# A minibinder on the strands of a VRR-NUC domain

The binder covers a patch of β-strands, with neighbouring loops and helices, on a VRR-NUC domain-containing protein from Pseudomonadota. This surface mixes exposed backbone, hydrophobic side chains and charged groups.

Target sequence: MRESKIEAYLVQRVKALGGEVRKVKWIGRNSAPDRIVMLPDNTFWAELKATGEKPTAAQIREHKRMRDMGQRVEVIDSIERIEELLG

Starting binder, 64 residues: MEKEITFKNPEAAELFAKILRENPKPRPKTLAEFAELMEKVASSREVLRDLYEAAAEYLRQSAS

Predicted starting complex, target first:
């Protein structure tokens, strides 16, 4: 499944829960998560991937740095993952 | 989706998310509410300015 379809599903599901999704551009950072998900009682960063794609080594390092700072970072590579996170 | 928030400073991005995570009920709905929270946590005037720009952008997108 293409990343754009996974994103569309995420946006629809988050909106149904009363939340919002935004694309995120990080000036000077190339490996940071590309979405922020804002639910009524939770906010987390999401790295969207097409089916079968994995985070790059640089992305894994950046995600770890962010988690070490207390941020919630999730990799979303399927509809099933979205339901695990939101269902 | 065409709505996008740009963060010029990674610290501002992390603080923006922290503010939303720590203040979910009620989530800030105006720039004044964001400003109050951001002024408590921003480490510098540069970070505060970037937070203001991000919050303003977010609120404009949410109002449309």
């Amino acid at each position: 499944m293409r990343e754009s379809k996974i994103e569309a599903y995420l946006v629809q599901r988050v909106k149904a829960l009363g939340g919002e999704v935004r694309k995120v551009k990080w000036i000077g950072r190339n490996s940071a998560p590309d979405r922020i998900v804002m639910l009524p009682d939770n906010t987390f960063w999401a790295e969207l991937k097409a089916t079968g794609e994995k985070p790059t080594a640089a992305q894994i390092r950046e995600h770890k740095r962010m988690r070490d700072m207390g941020q919630r970072v999730e990799v979303i590579d399927s509809i099933e993952r979205i339901e695990e996170l939101l269902g | 989706m065409e709505k996008e928030i740009t963060f010029k400073n990674p610290e501002a991005a992390e603080l923006f998310a922290k503010i939303l995570r720590e203040n979910p009920k009620p989530r800030p709905k105006t720039l004044a509410e964001f400003a109050e929270l951001m002024e408590k946590v921003a480490s510098s005037r540069e970070v505060l300015r970037d937070l203001y720009e991000a919050a303003a952008e977010y609120l404009r997108q949410s109002a449309s």

Nothing here is measured: the structures are computed, and each effect comes from comparing predicted interfaces. Every design is built from the running best and judged against it.

## The rim of the interface

What happens if the binder's Pro24 changes to Ala and Tyr58 to Leu? Predicted binding is stronger, and this becomes the running best. Leu58 gives up tyrosine's hydrogen bond to target Glu20 but still lies against Arg22 and Met38, so hydrophobic contact may be enough here. Ala24 touches target Asp41, as proline does. Either change could account for the gain.

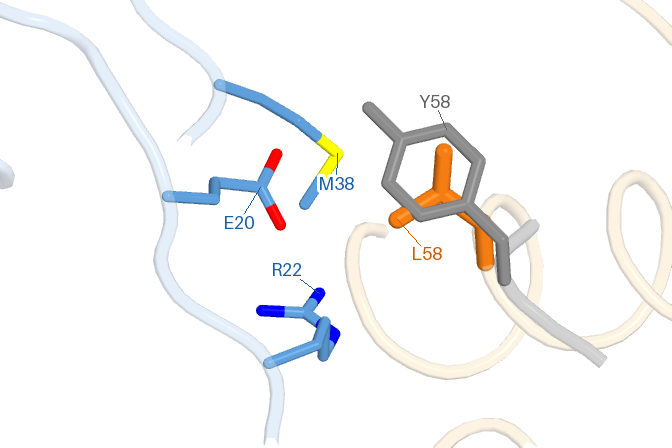
Tyr58 to Leu near target Glu20, Arg22 and Met38, with the old side chain gray, the new one orange and target residues blue. Dashes in these pictures mark polar contacts in a single prediction; the text counts only contacts that most of the models share.

How about Glu14 to Gln with Ala24 to Val? The predicted effect is negative, and neither is kept. Glu14, on the binder's first helix, forms salt bridges with target Arg29 and Arg65, which neutral glutamine loses. Val24 still touches Asp41, so the missing charge is the likelier cause.

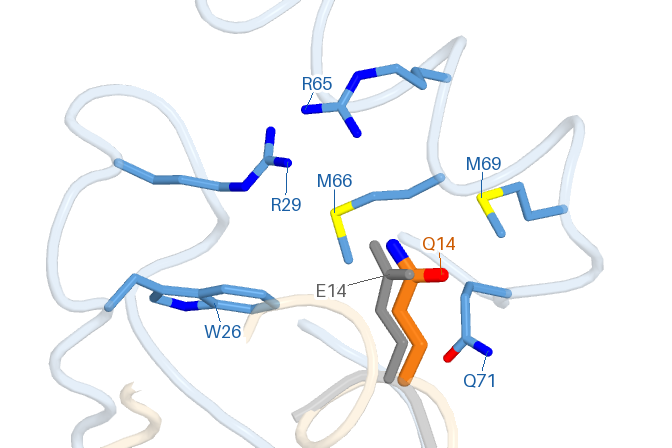
Glu14 to Gln among target Trp26, Arg29, Arg65, Met69 and Gln71.

## The paired strand and the first helix

Can Phe7 change to Leu while Ala17 changes to Glu? This design is expected to be a much weaker binder and is dropped. With no reliable pose, only the old contacts offer clues. Phe7 rests on target Val24 and pairs its backbone with Lys25 and Ile27, while Ala17 faces Trp45. Losing the ring or burying a charge could each be costly.

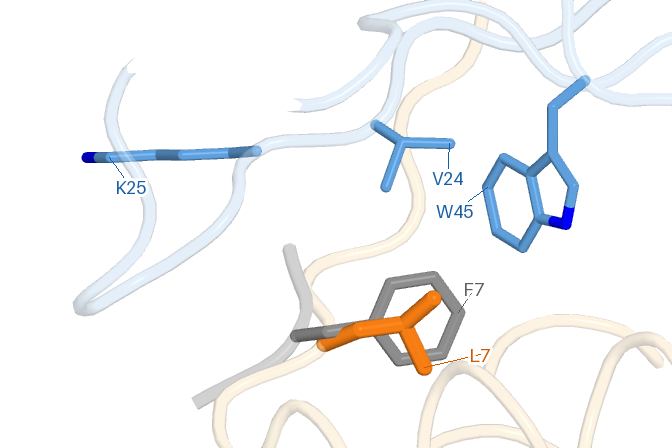
Phe7 to Leu beside target Val24, Lys25 and Trp45.

What about Thr6 to Tyr and Lys8 to Leu? Predicted binding is far weaker, so both are discarded. Thr6, in the binder's strand, lies against target Lys25 and Ile27, and Lys8 only grazes Ile27. A branched threonine suits a strand and tyrosine may be too bulky, but the new pose is too uncertain to tell.

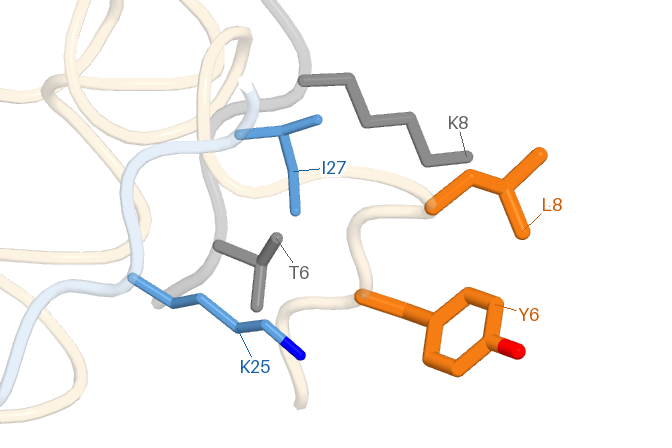
Thr6 to Tyr and Lys8 to Leu, overlaid on the earlier pose by target Lys25 and Ile27.

Suppose Ala17 changes to Gly and Ser64 to Gln? The predicted effect is positive, and both join the running best. Gly17 only brushes target Trp45, but binder Leu20 gains a backbone hydrogen bond to Thr43 and Ala24 reaches Asn42. Removing a methyl group may let the helix settle differently. Position 64 makes no lasting contact either way, though an indirect contribution is possible.

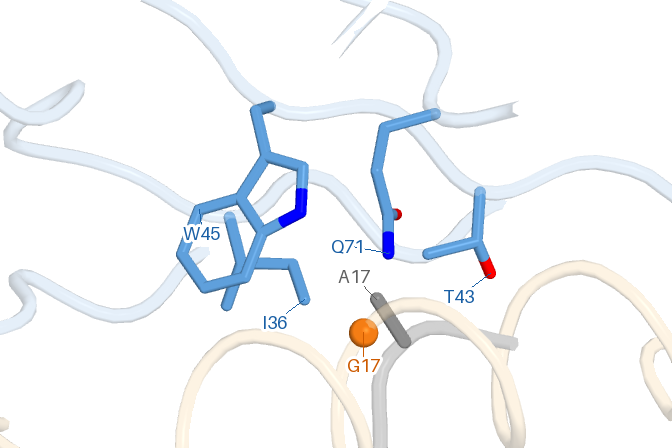
Ala17 to Gly near target Ile36, Thr43, Trp45 and Gln71.

Where does Ile5 to Tyr with Phe7 to Leu lead? Predicted binding is much weaker, and the running best stands. Ile5 leans on target Arg22 and makes backbone hydrogen bonds with Lys23 and Lys25, so both changes fall within the strand pairing. The complex is again unresolved, which casts suspicion on Leu7 without isolating it.

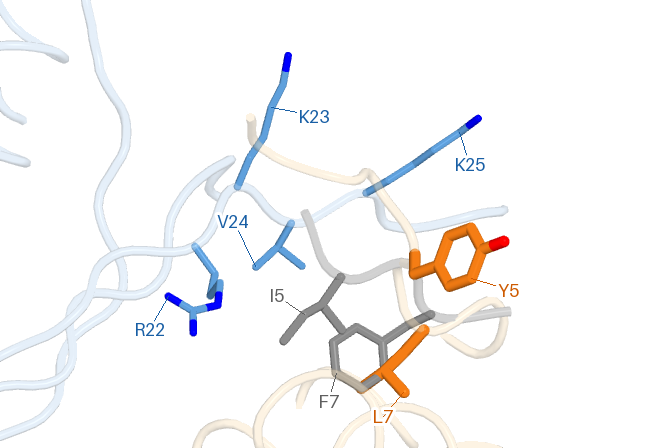
Ile5 to Tyr and Phe7 to Leu, overlaid on the earlier pose along target Arg22 to Lys25.

## The helices and the loop facing Asp41

What if Leu20 changes to Ala and Lys25 to Leu? The result is expected to be a far weaker binder and is set aside. Binder Leu20 covers target Met38 and Thr43, and binder Lys25 sits against Asp41. No dependable pose emerges, but shrinking a hydrophobic contact and removing a positive charge beside an acid are both plausible costs.

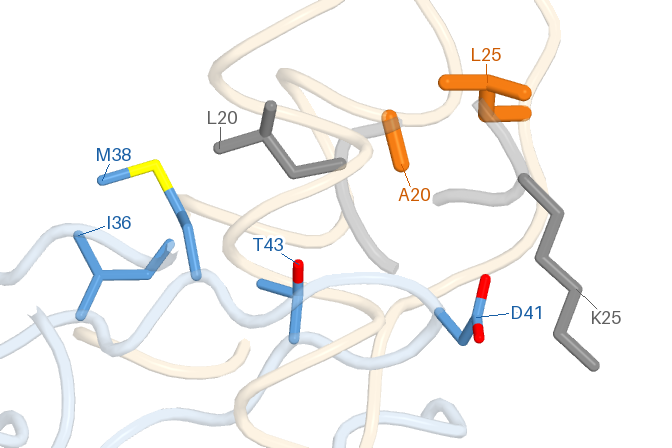
Leu20 to Ala and Lys25 to Leu, overlaid on the earlier pose near target Met38, Asp41 and Thr43.

And Lys25 to Arg, with Leu58 back to Tyr? The predicted effect is negative, so the pair is not adopted. Arg25 adds a salt bridge to target Asp41 and Tyr58 recovers its hydrogen bond to Glu20, while binder Ala24 loses touch with Asn42. Extra polar contacts need not improve the overall fit.

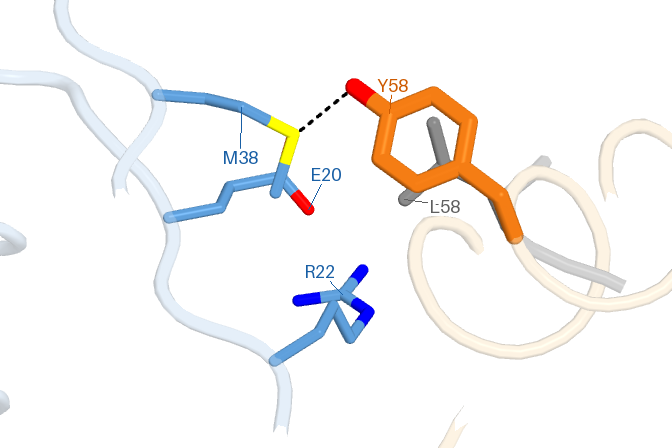
Leu58 to Tyr beside target Glu20, Arg22 and Met38.

How do Glu14 to Ala and Lys18 to Arg fare? Predicted binding is far weaker, and neither carries forward. Ala14 keeps the backbone hydrogen bond to target Gln71 but loses Trp26 and the salt bridges to Arg29 and Arg65. Position 18 skims Gln71 with either side chain. As with glutamine, the lost acid is the natural suspect.

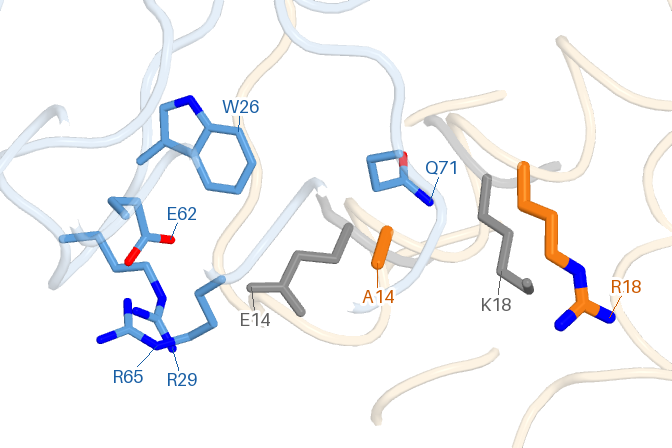
Glu14 to Ala and Lys18 to Arg near target Trp26, Arg29, Glu62, Arg65 and Gln71.

What comes of Lys18 to Arg alongside Leu58 to Val? This design is expected to be a weaker binder and is also dropped. Val58 still reaches target Met38 but trades its snug contact with Arg22 for a backbone hydrogen bond, so it may be too short. Arg18 could also contribute: both designs containing it lose the binder's Leu20 hydrogen bond to Thr43 and its Ala24 contact with Asn42.

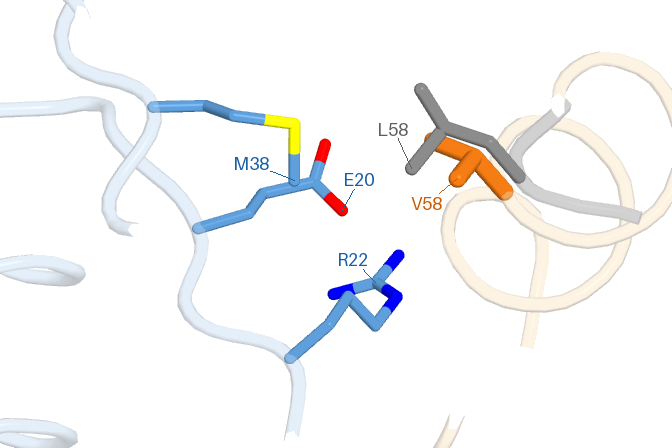
Leu58 to Val beside target Glu20, Arg22 and Met38.

## The N-terminal segment and the central contacts

What does Glu2 to Leu do together with Lys25 to Arg? Predicted binding is stronger, giving a new running best. Glu2 sits near the like charge of target Glu7, whereas Leu2 removes that repulsion and nestles among Glu7, Val11, Val21, Arg22 and Lys23. Arg25 again forms its salt bridge with Asp41. Since Arg25 also appears in a design predicted to be weaker, leucine is the likelier source of the gain.

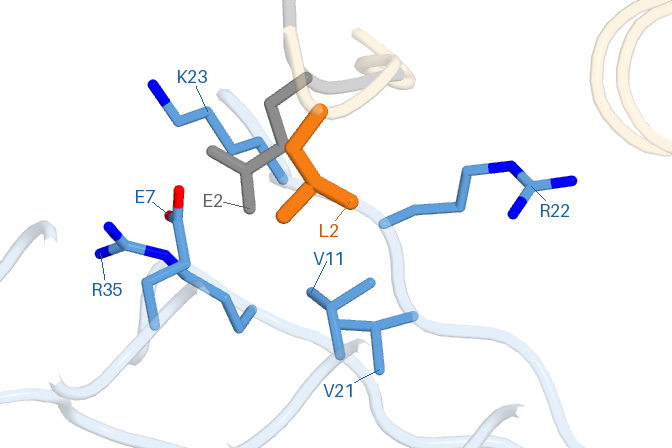
Glu2 to Leu among target Glu7, Val11, Val21, Arg22 and Lys23.

Now what about Gly17 to Ser and Arg27 to Tyr? The predicted effect is strongly negative, and both are rejected. Binder Arg27 hydrogen-bonds to the backbone of target Met38 and Leu39, while tyrosine loses those bonds and lies against Glu20. Ser17 meets Trp45, and the Thr43 hydrogen bond and Asn42 contact that accompany glycine disappear. Both changes may matter.

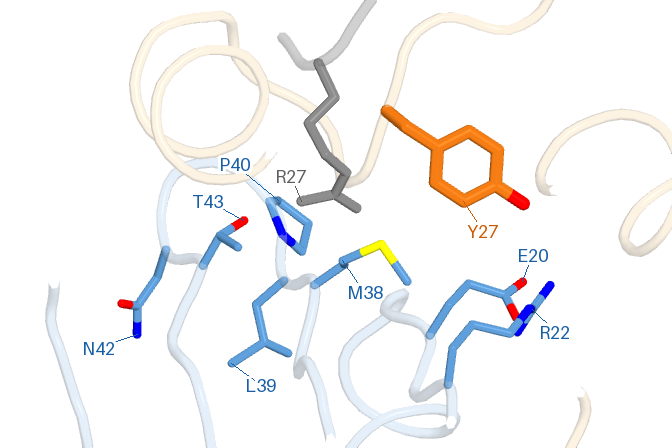
Arg27 to Tyr near target Glu20, Met38, Leu39 and Thr43.

What follows from Phe7 to Glu with Arg25 to Tyr? Predicted binding is much weaker, so the running best is unchanged. The design swaps the ring on target Val24 for a charge and removes the positive partner of Asp41. Both seem chemically unfavorable, but without a trustworthy pose their shares are unknown.

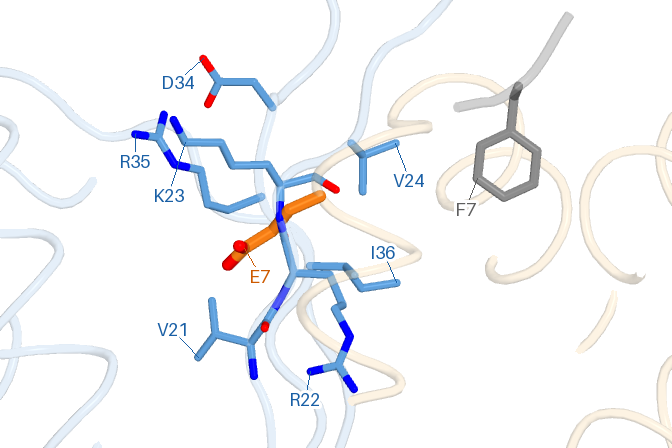
Phe7 to Glu, overlaid on the earlier pose near target Lys23, Val24 and Ile36.

How does the interface respond to Lys3 to Pro and Ala13 to Ile? The predicted effect is large and negative, and neither stays. Pro3 keeps the backbone hydrogen bond to target Lys23, and Ile13 adds Val24 and Trp45 to alanine's contact with Trp26. Binder Glu14 loses Trp26 and Arg27 loses its bond to Met38, perhaps through crowding, but the contacts do not fully explain so large a fall.

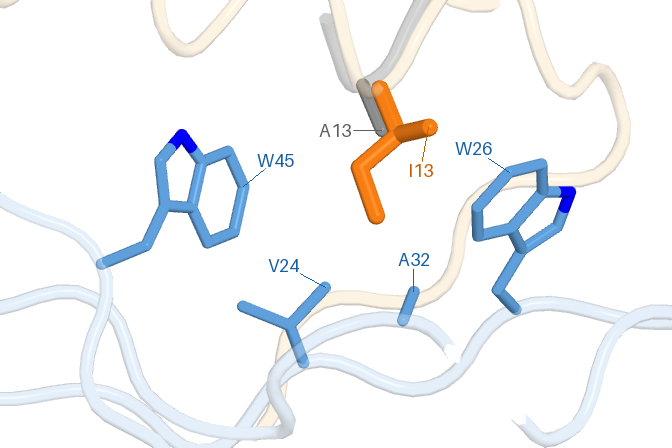
Ala13 to Ile among target Val24, Trp26, Ala32 and Trp45.

What if Leu2 returns to Glu while Gly17 changes to His? This is expected to be a far weaker binder, and it is discarded. The complex has no credible pose. Glu2 presumably forfeits leucine's hydrophobic contacts, but earlier designs dock with it, so a bulky histidine facing target Ile36 and Trp45 is the stronger suspect.

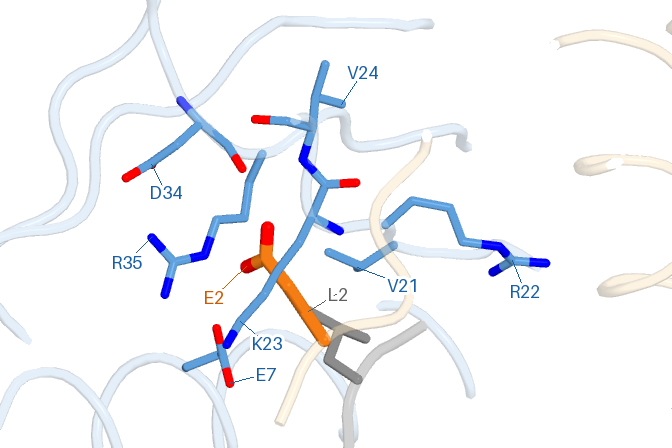
Leu2 to Glu, overlaid on the earlier pose near target Glu7, Val21, Arg22 and Lys23.

And Leu2 to Asp with Ala24 to Leu? Predicted binding is weaker, and the pair is not kept. Asp2 abandons the patch around target Val11 and Val21 and puts a negative charge near Glu7 again. Leu24 touches Asp41 and Asn42, as alanine does, which points toward position 2.

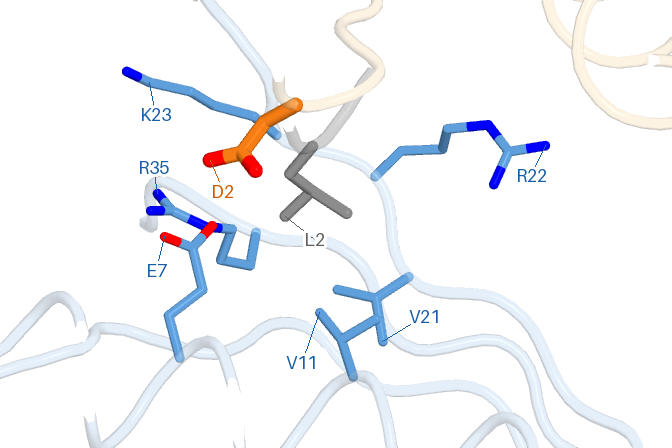
Leu2 to Asp near target Glu7, Val11, Val21, Arg22 and Lys23.

## The whole interface

The best design overall carries Glu2 to Leu, Ala17 to Gly, Pro24 to Ala, Lys25 to Arg, Tyr58 to Leu and Ser64 to Gln. Its interface is confidently modelled, and it is expected to be a much stronger binder than the starting design.

Its sequence: MLKEITFKNPEAAELFGKILRENARPRPKTLAEFAELMEKVASSREVLRDLYEAAAELLRQSAQ

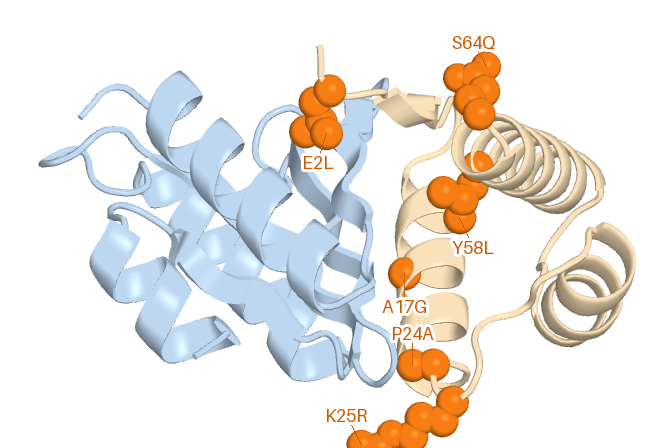
The final complex, with the target pale blue, the binder pale orange and side chains that differ from the start as orange spheres.

Because the changes come in pairs, preferences at single positions remain inferences. The predictions favor a binder strand that pairs with target Lys23, Lys25 and Ile27, retaining Ile5, Thr6 and the aromatic Phe7. They favor leucine at binder position 2 against Val11 and Val21, and at 20 and 58 around Met38. Positions 13 and 17, near the target's tryptophans, appear to need very small residues, and alanine suits 24.

For charge, the predictions favor binder Glu14 between target Arg29 and Arg65, a positive residue at 25 beside Asp41, and Arg27 reaching the backbone of Met38 and Leu39. They argue against an acid near target Glu7, added bulk facing Trp45, and losing the binder's Phe7 ring or Glu14 charge.